Designing a minibinder against a DUF5348 domain-containing protein

The target, from a DUF5348 domain-containing protein of Eubacteriales: MESDQVFEDYNMYNYGDVIRLETDWYEKNGFPFKRGSCYKVKYQYFDWVITDRGSFSIEDVKKV

The starting binder, 85 residues long: PDFDEVAPRLLAELSPADRAELLEFARKAAAARSRDERFEQIALASRVLQRNRDLVESVAGPGSSYADDPAFVSILLDEVLRQNQ

In silico complex, binder last:
């Protein structure tokens, strides 16, 4: 858990954060990600949040 | 292990027909006037990757899910466009 790191680089999402997918766009479009599912963040890459199970636009997720 | 290294390697291994299809999706995504239009092209491009799943795993590493990863698809479209500007 590193959410309080002093030298955080100002990304919205950091390693170990838990996010919830807030849209059904992914499942509607053939990606295996269901609205309401939660994922553990690996890192943020530009406007994408990368997890070991999938990646999502930062507009489509919220921290839980 | 990261998308920026894998994308150009995958493009080099894809068939010319598959690369051409991705380029058309990339051009439409770049010309999109909304997020929804752009994301439509990401969804269409993912079908190209999914029918090439074995090749994607060969390049990205065994067990990788890059063919089902919309961030990777988006980065791949950016790369194919960059290679053809």
């Amino acid at each position: 858990m590193e959410s309080d790191q002093v030298f955080e680089d100002y990304n919205m999402y950091n390693y170990g954060d838990v996010i919830r997918l807030e849209t059904d766009w992914y499942e509607k479009n053939g990606f295996p990600f269901k609205r309401g599912s939660c994922y553990k963040v690996k890192y943020q890459y530009f406007d994408w949040v990368i997890t070991d199970r999938g990646s999502f636009s930062i507009e489509d997720v919220k921290k839980v | 292990p990261d998308f920026d290294e894998v994308a150009p390697r995958l493009l080099a291994e894809l068939s010319p027909a598959d690369r051409a299809e991705l380029l058309e999706f990339a051009r439409k995504a770049a010309a999109a006037r909304s997020r929804d239009e752009r994301f439509e092209q990401i969804a269409l491009a993912s079908r190209v990757l999914q029918r090439n799943r074995d090749l994607v795993e060969s390049v990205a590493g065994p067990g990788s899910s890059y063919a089902d990863d919309p961030a990777f698809v988006s980065i791949l479209l950016d790369e194919v466009l960059r290679q053809n500007q």

Nothing here rests on measurement; every structure and every effect on binding is a computed prediction.

The target's site is rich in aromatic side chains: W25 and Y26 in a helix, F31 and F33 in a loop, and Y45 and W48 in strands. It also offers the hydroxyls of S55 and S57 and the acidic D47, E59 and D60.

In the binder's helix 3, R35 forms salt bridges with target E59 and D60, while F39, I42, A43 and S46 lie against the aromatic surface. Helix 4 adds P70, A71, S74 and I75. The starting binder serves as the current lead until a design improves on it, and only then are mutations carried forward.

We begin with P70→F and S74→I, both in helix 4. This variant is likely to bind the target far less avidly than the current lead. Binder P70 nestles among target Y26, F31, F33 and W48, and binder S74 also rests on that tryptophan. The variant has no reliable bound arrangement. Two larger side chains may overcrowd the surface, but their effects cannot be separated.

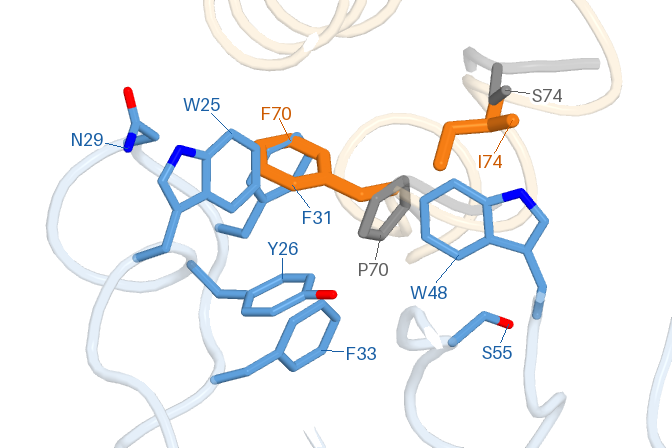
P70→F and S74→I laid onto the lead's pose near target Y26, F31, F33 and W48, with old side chains gray, new ones orange and target residues blue. Dashes in these pictures mark polar contacts in a single prediction; only those that persist from model to model count as bonds in the text.

Computed for F39→L, in helix 3: much weaker binding to the target. The phenylalanine spans target W25, W48 and S57, and with leucine the binder cannot be placed with confidence. Leucine is hydrophobic too, but shorter and branched, which suggests that hydrophobicity alone is not enough here.

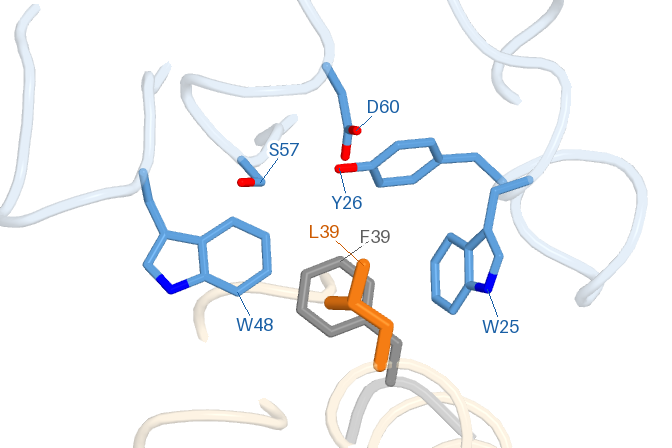
F39→L beside target W25, W48 and S57.

The next design combines F39→A with S74→I. I'd call it a heavy loser for predicted binding. Both original residues touch target W48, and no convincing complex emerges without them. Alanine presumably leaves a gap where the ring sits, though the isoleucine may contribute as well.

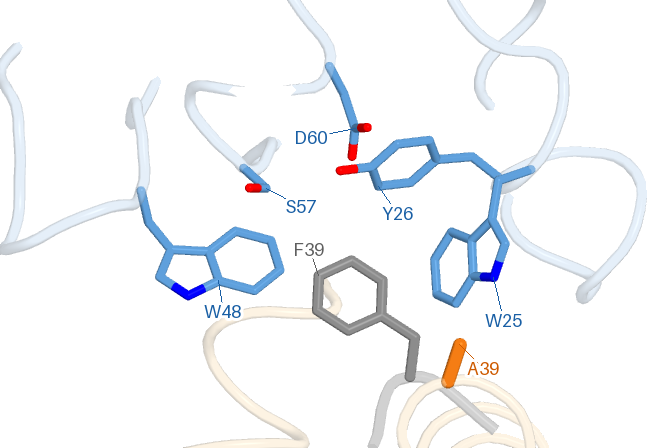
F39→A beside target W25, W48 and S57.

If the binder takes D68→I in a loop and A71→L in helix 4, it is expected to bind less strongly. I68 keeps the aspartate's contact with target P32, and L71 reaches target Y45 and S55 besides the W48 that alanine touches. Helix 3 changes its grip, however. Binder R35 and D36 gain contacts with target W25, while binder F39, I42 and A43 lose target S57, W48 and W25, respectively. Added bulk may shift the binder, so that a local gain costs packing elsewhere.

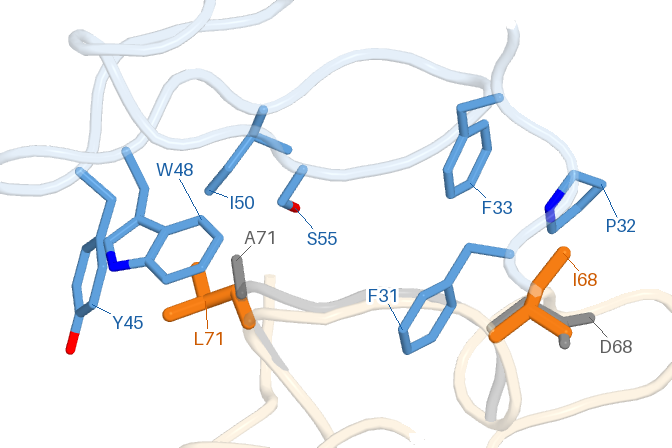
A71→L and D68→I with target P32, Y45, W48 and S55.

As a result of I42→V in helix 3 and A71→V in helix 4, predicted affinity falls sharply. In the current lead, these positions meet target W48 from two helices; how the variant would sit is uncertain. One mutation removes a carbon and the other adds bulk, and either could spoil the fit around the indole ring.

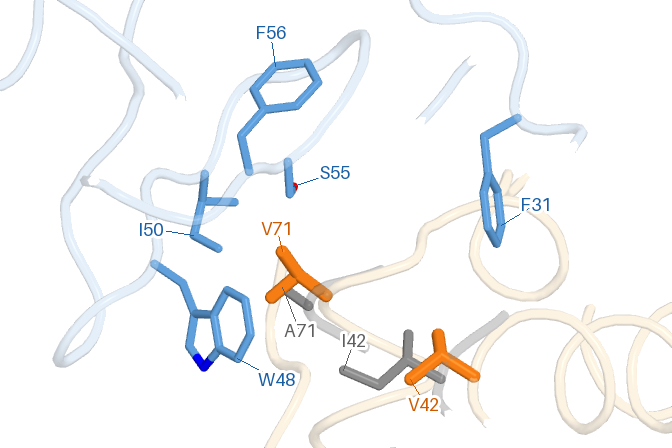
A71→V and I42→V near target F31, W48 and S55.

The variant with D4→I in helix 1 and F39→K in helix 3 is likely to bind the target about as well as the current lead. Binder position 4 trades a hydrogen bond to target Y45 for nonpolar contact with the same residue. The lysine still lies against target W25, gives up W48 and S57, and forms salt bridges with E59 and D60; binder R35 also gains packing against target E59. Lysine has a long hydrocarbon stem and a positive tip, so charge pairing may make up for the missing ring, although the isoleucine could share in the balance. Neither mutation is kept.

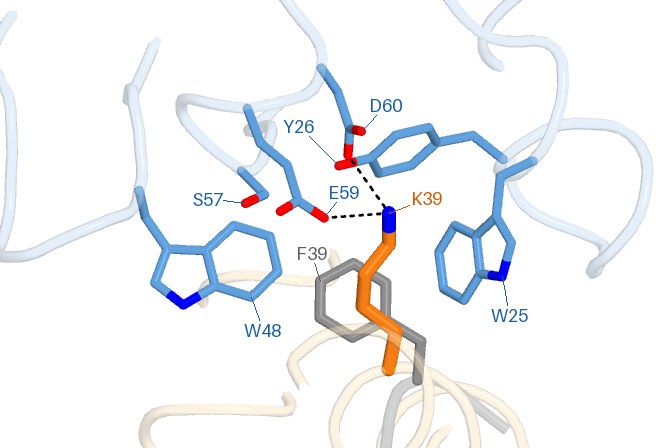
F39→K beside target W25, W48, E59 and D60.

Computed for A71→V alone: much weaker binding to the target. Replacing the alanine against target W48 is enough to leave no dependable pose, so this mutation could also account for the earlier result with I42→V. Valine branches right beside the backbone and suits helices poorly, which may explain why it fares worse than the design carrying the larger but more adaptable leucine.

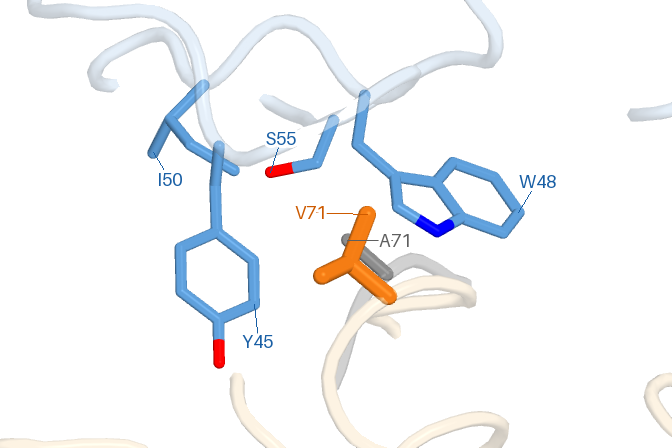
A71→V near target Y45, W48, I50 and S55.

Now take F39→A together with A71→V. I'd call this pair a loser for predicted binding, by a wide margin. Two contacts with target W48 are altered at once, and the binder's placement is again unresolved. Since the valine is so damaging alone, we learn little about the alanine.

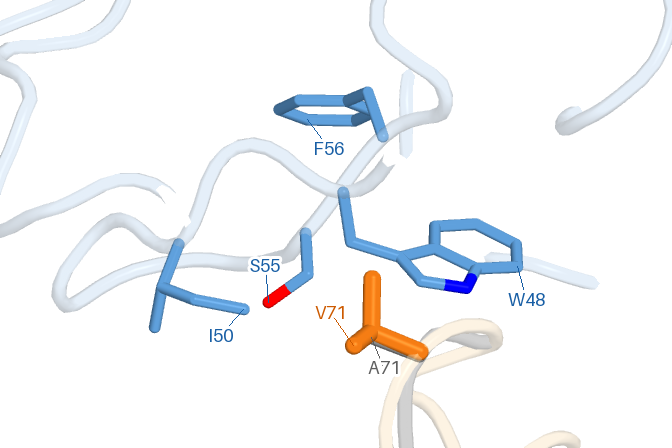
A71→V laid onto the lead's pose near target W48, I50, S55 and F56.

If the binder takes Q50→R, in helix 3, it is expected to bind the target far more strongly. The glutamine only grazes target G30. Arginine settles against that glycine and donates a hydrogen bond to the backbone of target N29. Glycine leaves the nearby main chain accessible, and the longer side chain appears to reach a partner that glutamine misses. This design becomes the current lead, and R50 is carried forward.

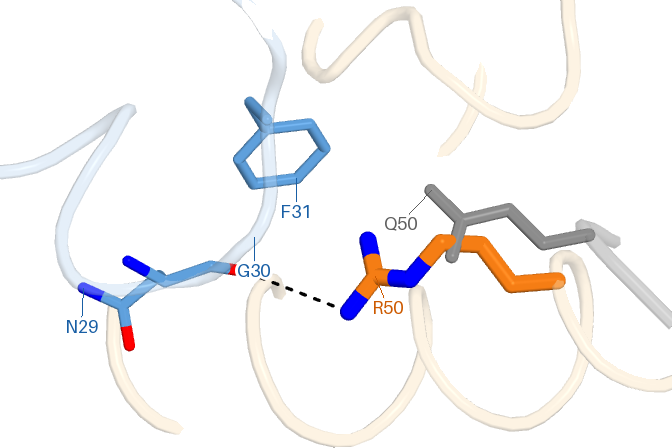
Q50→R beside target N29, G30 and F31.

As a result of R50→G, predicted affinity decreases greatly. The hydrogen bond to target N29 and the packing against G30 both disappear, and the binder's glycine makes no lasting contact in their place. This supports the value of the arginine's reach, although glycine may also loosen helix 3. The current lead keeps R50.

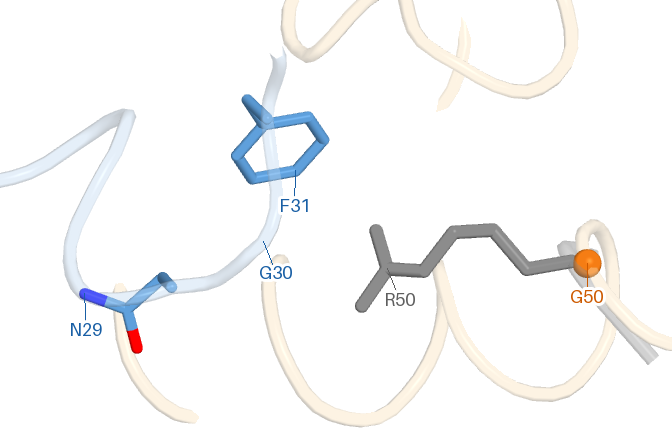
R50→G beside target N29, G30 and F31.

The variant with D4→L in helix 1 and S46→G in helix 3 is likely to bind the target more avidly than the current lead. Leucine gives up the aspartate's hydrogen bond to target Y45 and merely brushes that residue. Glycine retains only a trace of the serine's contact with target F31. Both contacts thus become lighter, which does not explain the gain, and we cannot say which mutation is responsible. Both join R50 in the new current lead.

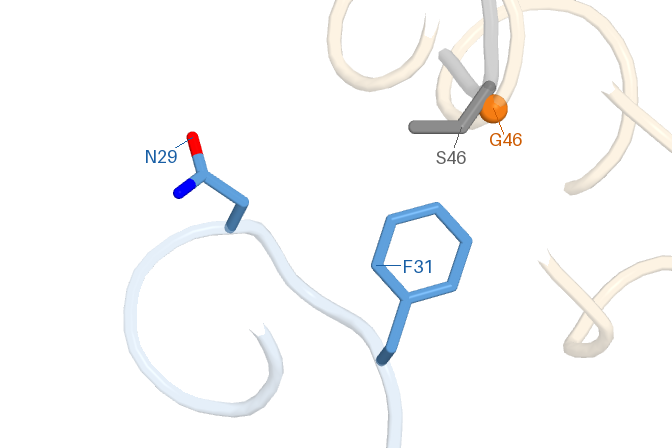
S46→G near target N29 and F31.

Computed for F39→M: essentially unaltered binding to the target. Methionine keeps the phenylalanine's contacts with target W25 and W48 but loses S57, while binder R35 gains packing against target E59. A long, unbranched side chain seems able to follow both tryptophans, so an aromatic ring may not be essential here. The current lead retains F39.

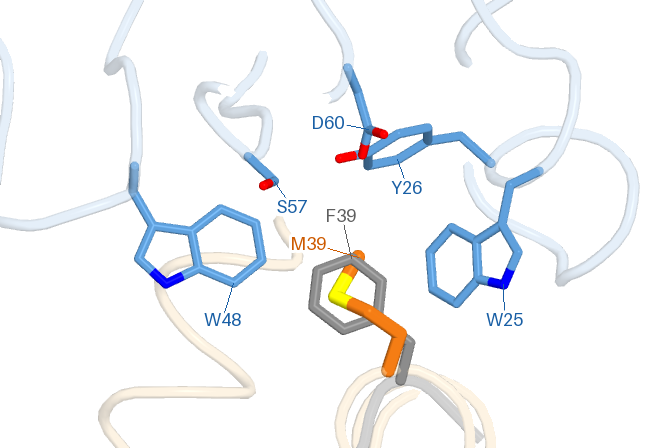
F39→M beside target W25, W48 and S57.

The next design combines S65→G in a loop with P70→A in helix 4. I'd call it a winner for predicted binding. Binder position 65 has no persistent contact with the target as either residue. At position 70, alanine still meets target Y26, F31 and W48, but no longer F33. A small side chain may sit more comfortably among these rings, or the two mutations may let the backbone relax; the contacts alone do not settle it. Both mutations are carried forward in the new current lead.

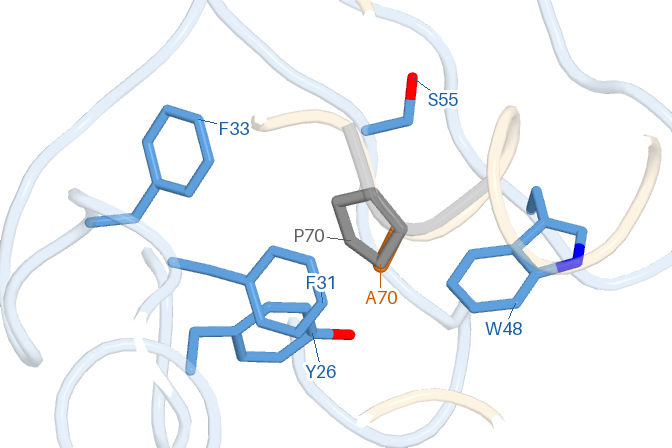
P70→A among target Y26, F31, F33 and W48.

If the binder takes A43→W and R50→V, both in helix 3, it is expected to bind far less strongly. In the current lead, A43 fits against target W25 and N29, and R50 holds the backbone of N29. No trustworthy complex is found for the variant. Tryptophan may be too large for the alanine's space, and a valine side chain cannot make the arginine's hydrogen bond. Losing R50 is already known to be costly in the predictions, so we cannot single out the tryptophan.

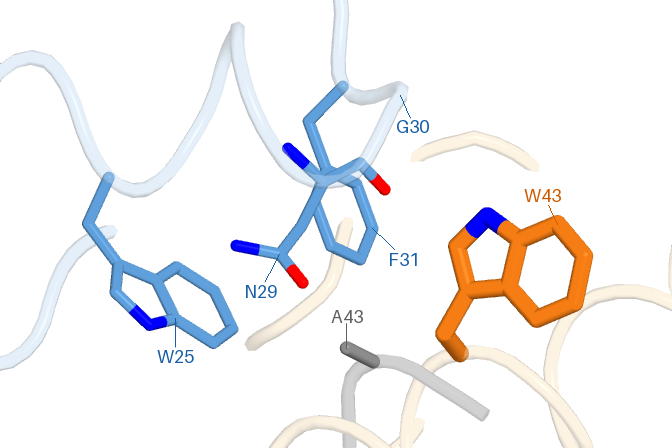
A43→W near target W25, N29, G30 and F31.

As a result of F3→I, in helix 1, predicted affinity decreases. The phenylalanine lightly touches target I50 and S55, whereas isoleucine only skims target Y43. Binder L4 gains packing against target Y45, but binder D69 loses its packing against target S55. The ring may help position its neighbors, which would let a residue at the rim matter despite little direct contact.

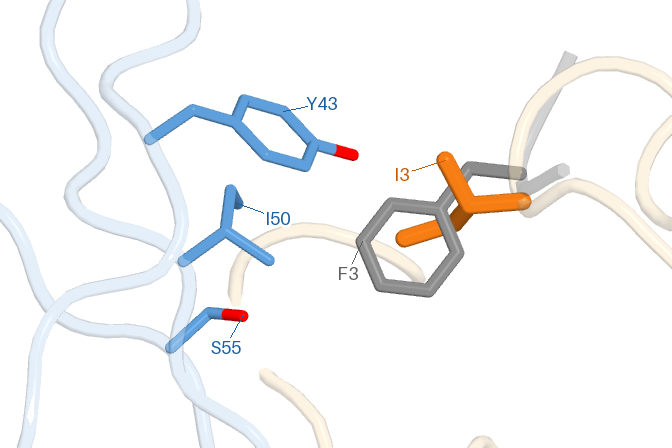
F3→I near target Y43, I50 and S55.

The R38→M variant, altered in helix 3, is likely to bind the target about as well as the current lead. The arginine forms a salt bridge with target D47, while methionine finds no regular partner; binder R35 gains packing against target E59. Surface salt bridges often contribute little because water competes for both charges, and that may be the case here. The mutation is not kept.

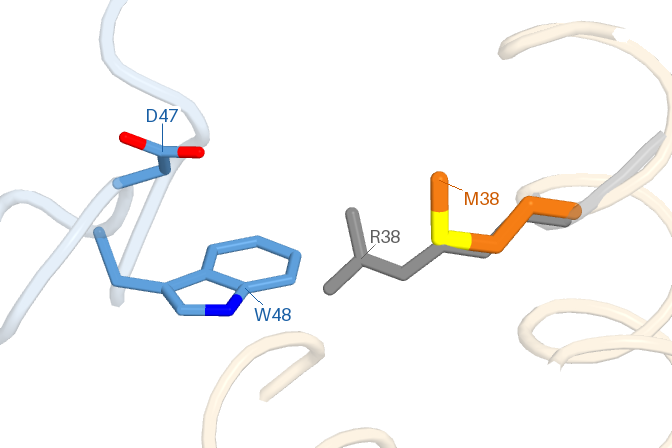
R38→M near target D47 and W48.

Computed for F39→V: much weaker binding to the target. Valine touches target W25 but loses W48 and S57. Binder R35 picks up a hydrogen bond to target S57 and packing against E59, without making up the difference. Valine is probably too short to span the two tryptophans, and unlike lysine it has no charge to offer in exchange.

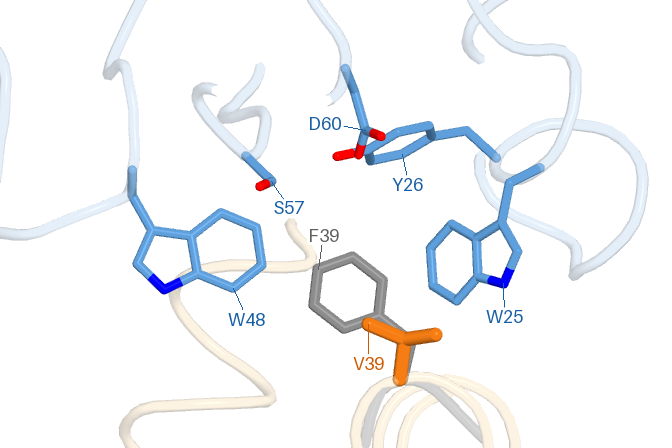
F39→V beside target W25, W48 and S57.

The best design overall carries D4→L, S46→G, Q50→R, S65→G and P70→A. It is predicted to bind far better than the starting binder, and its interface is modelled with confidence.

Its sequence: PDFLEVAPRLLAELSPADRAELLEFARKAAAARSRDERFEQIALAGRVLRRNRDLVESVAGPGSGYADDAAFVSILLDEVLRQNQ

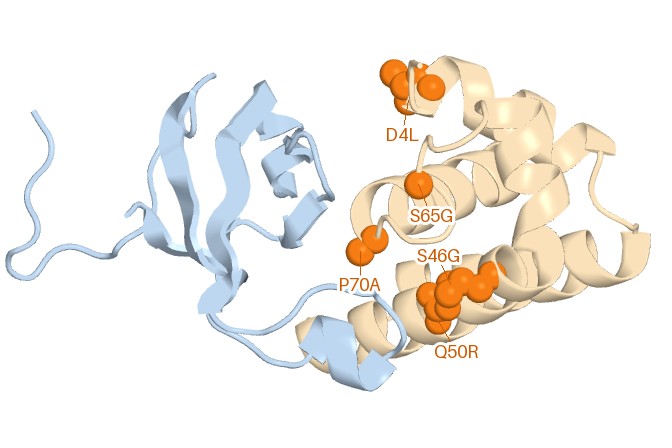
The whole final complex, with the target pale blue, the binder pale orange and the side chains that differ from the start shown as orange spheres.

What does this target want from a binder? The predictions favor two helices fitted closely to its aromatic surface, with binder F39, I42, A70, A71 and S74 gathered around target W48, and binder I75 against target Y45. Binder position 39 appears to need reach: phenylalanine or methionine serves, and lysine is tolerated in the one design that pairs it with D4→I. Positions 43, 70 and 71 do well with alanine. Every design that enlarges one of them fares worse, though only A71→V is tested alone.

Around this core, the predictions favor arginine at binder position 50 to reach the backbone of target N29, and phenylalanine over isoleucine at position 3. The best design also keeps R35 paired with target E59 and D60, and D69 hydrogen-bonded to target S55, while the salt bridge from R38 seems dispensable. L4 with G46, and G65 with A70, are supported only as pairs. The choices to avoid are short or branched aliphatic side chains at position 39, valine at 71, extra bulk against the aromatic surface, and removal of the arginine at 50.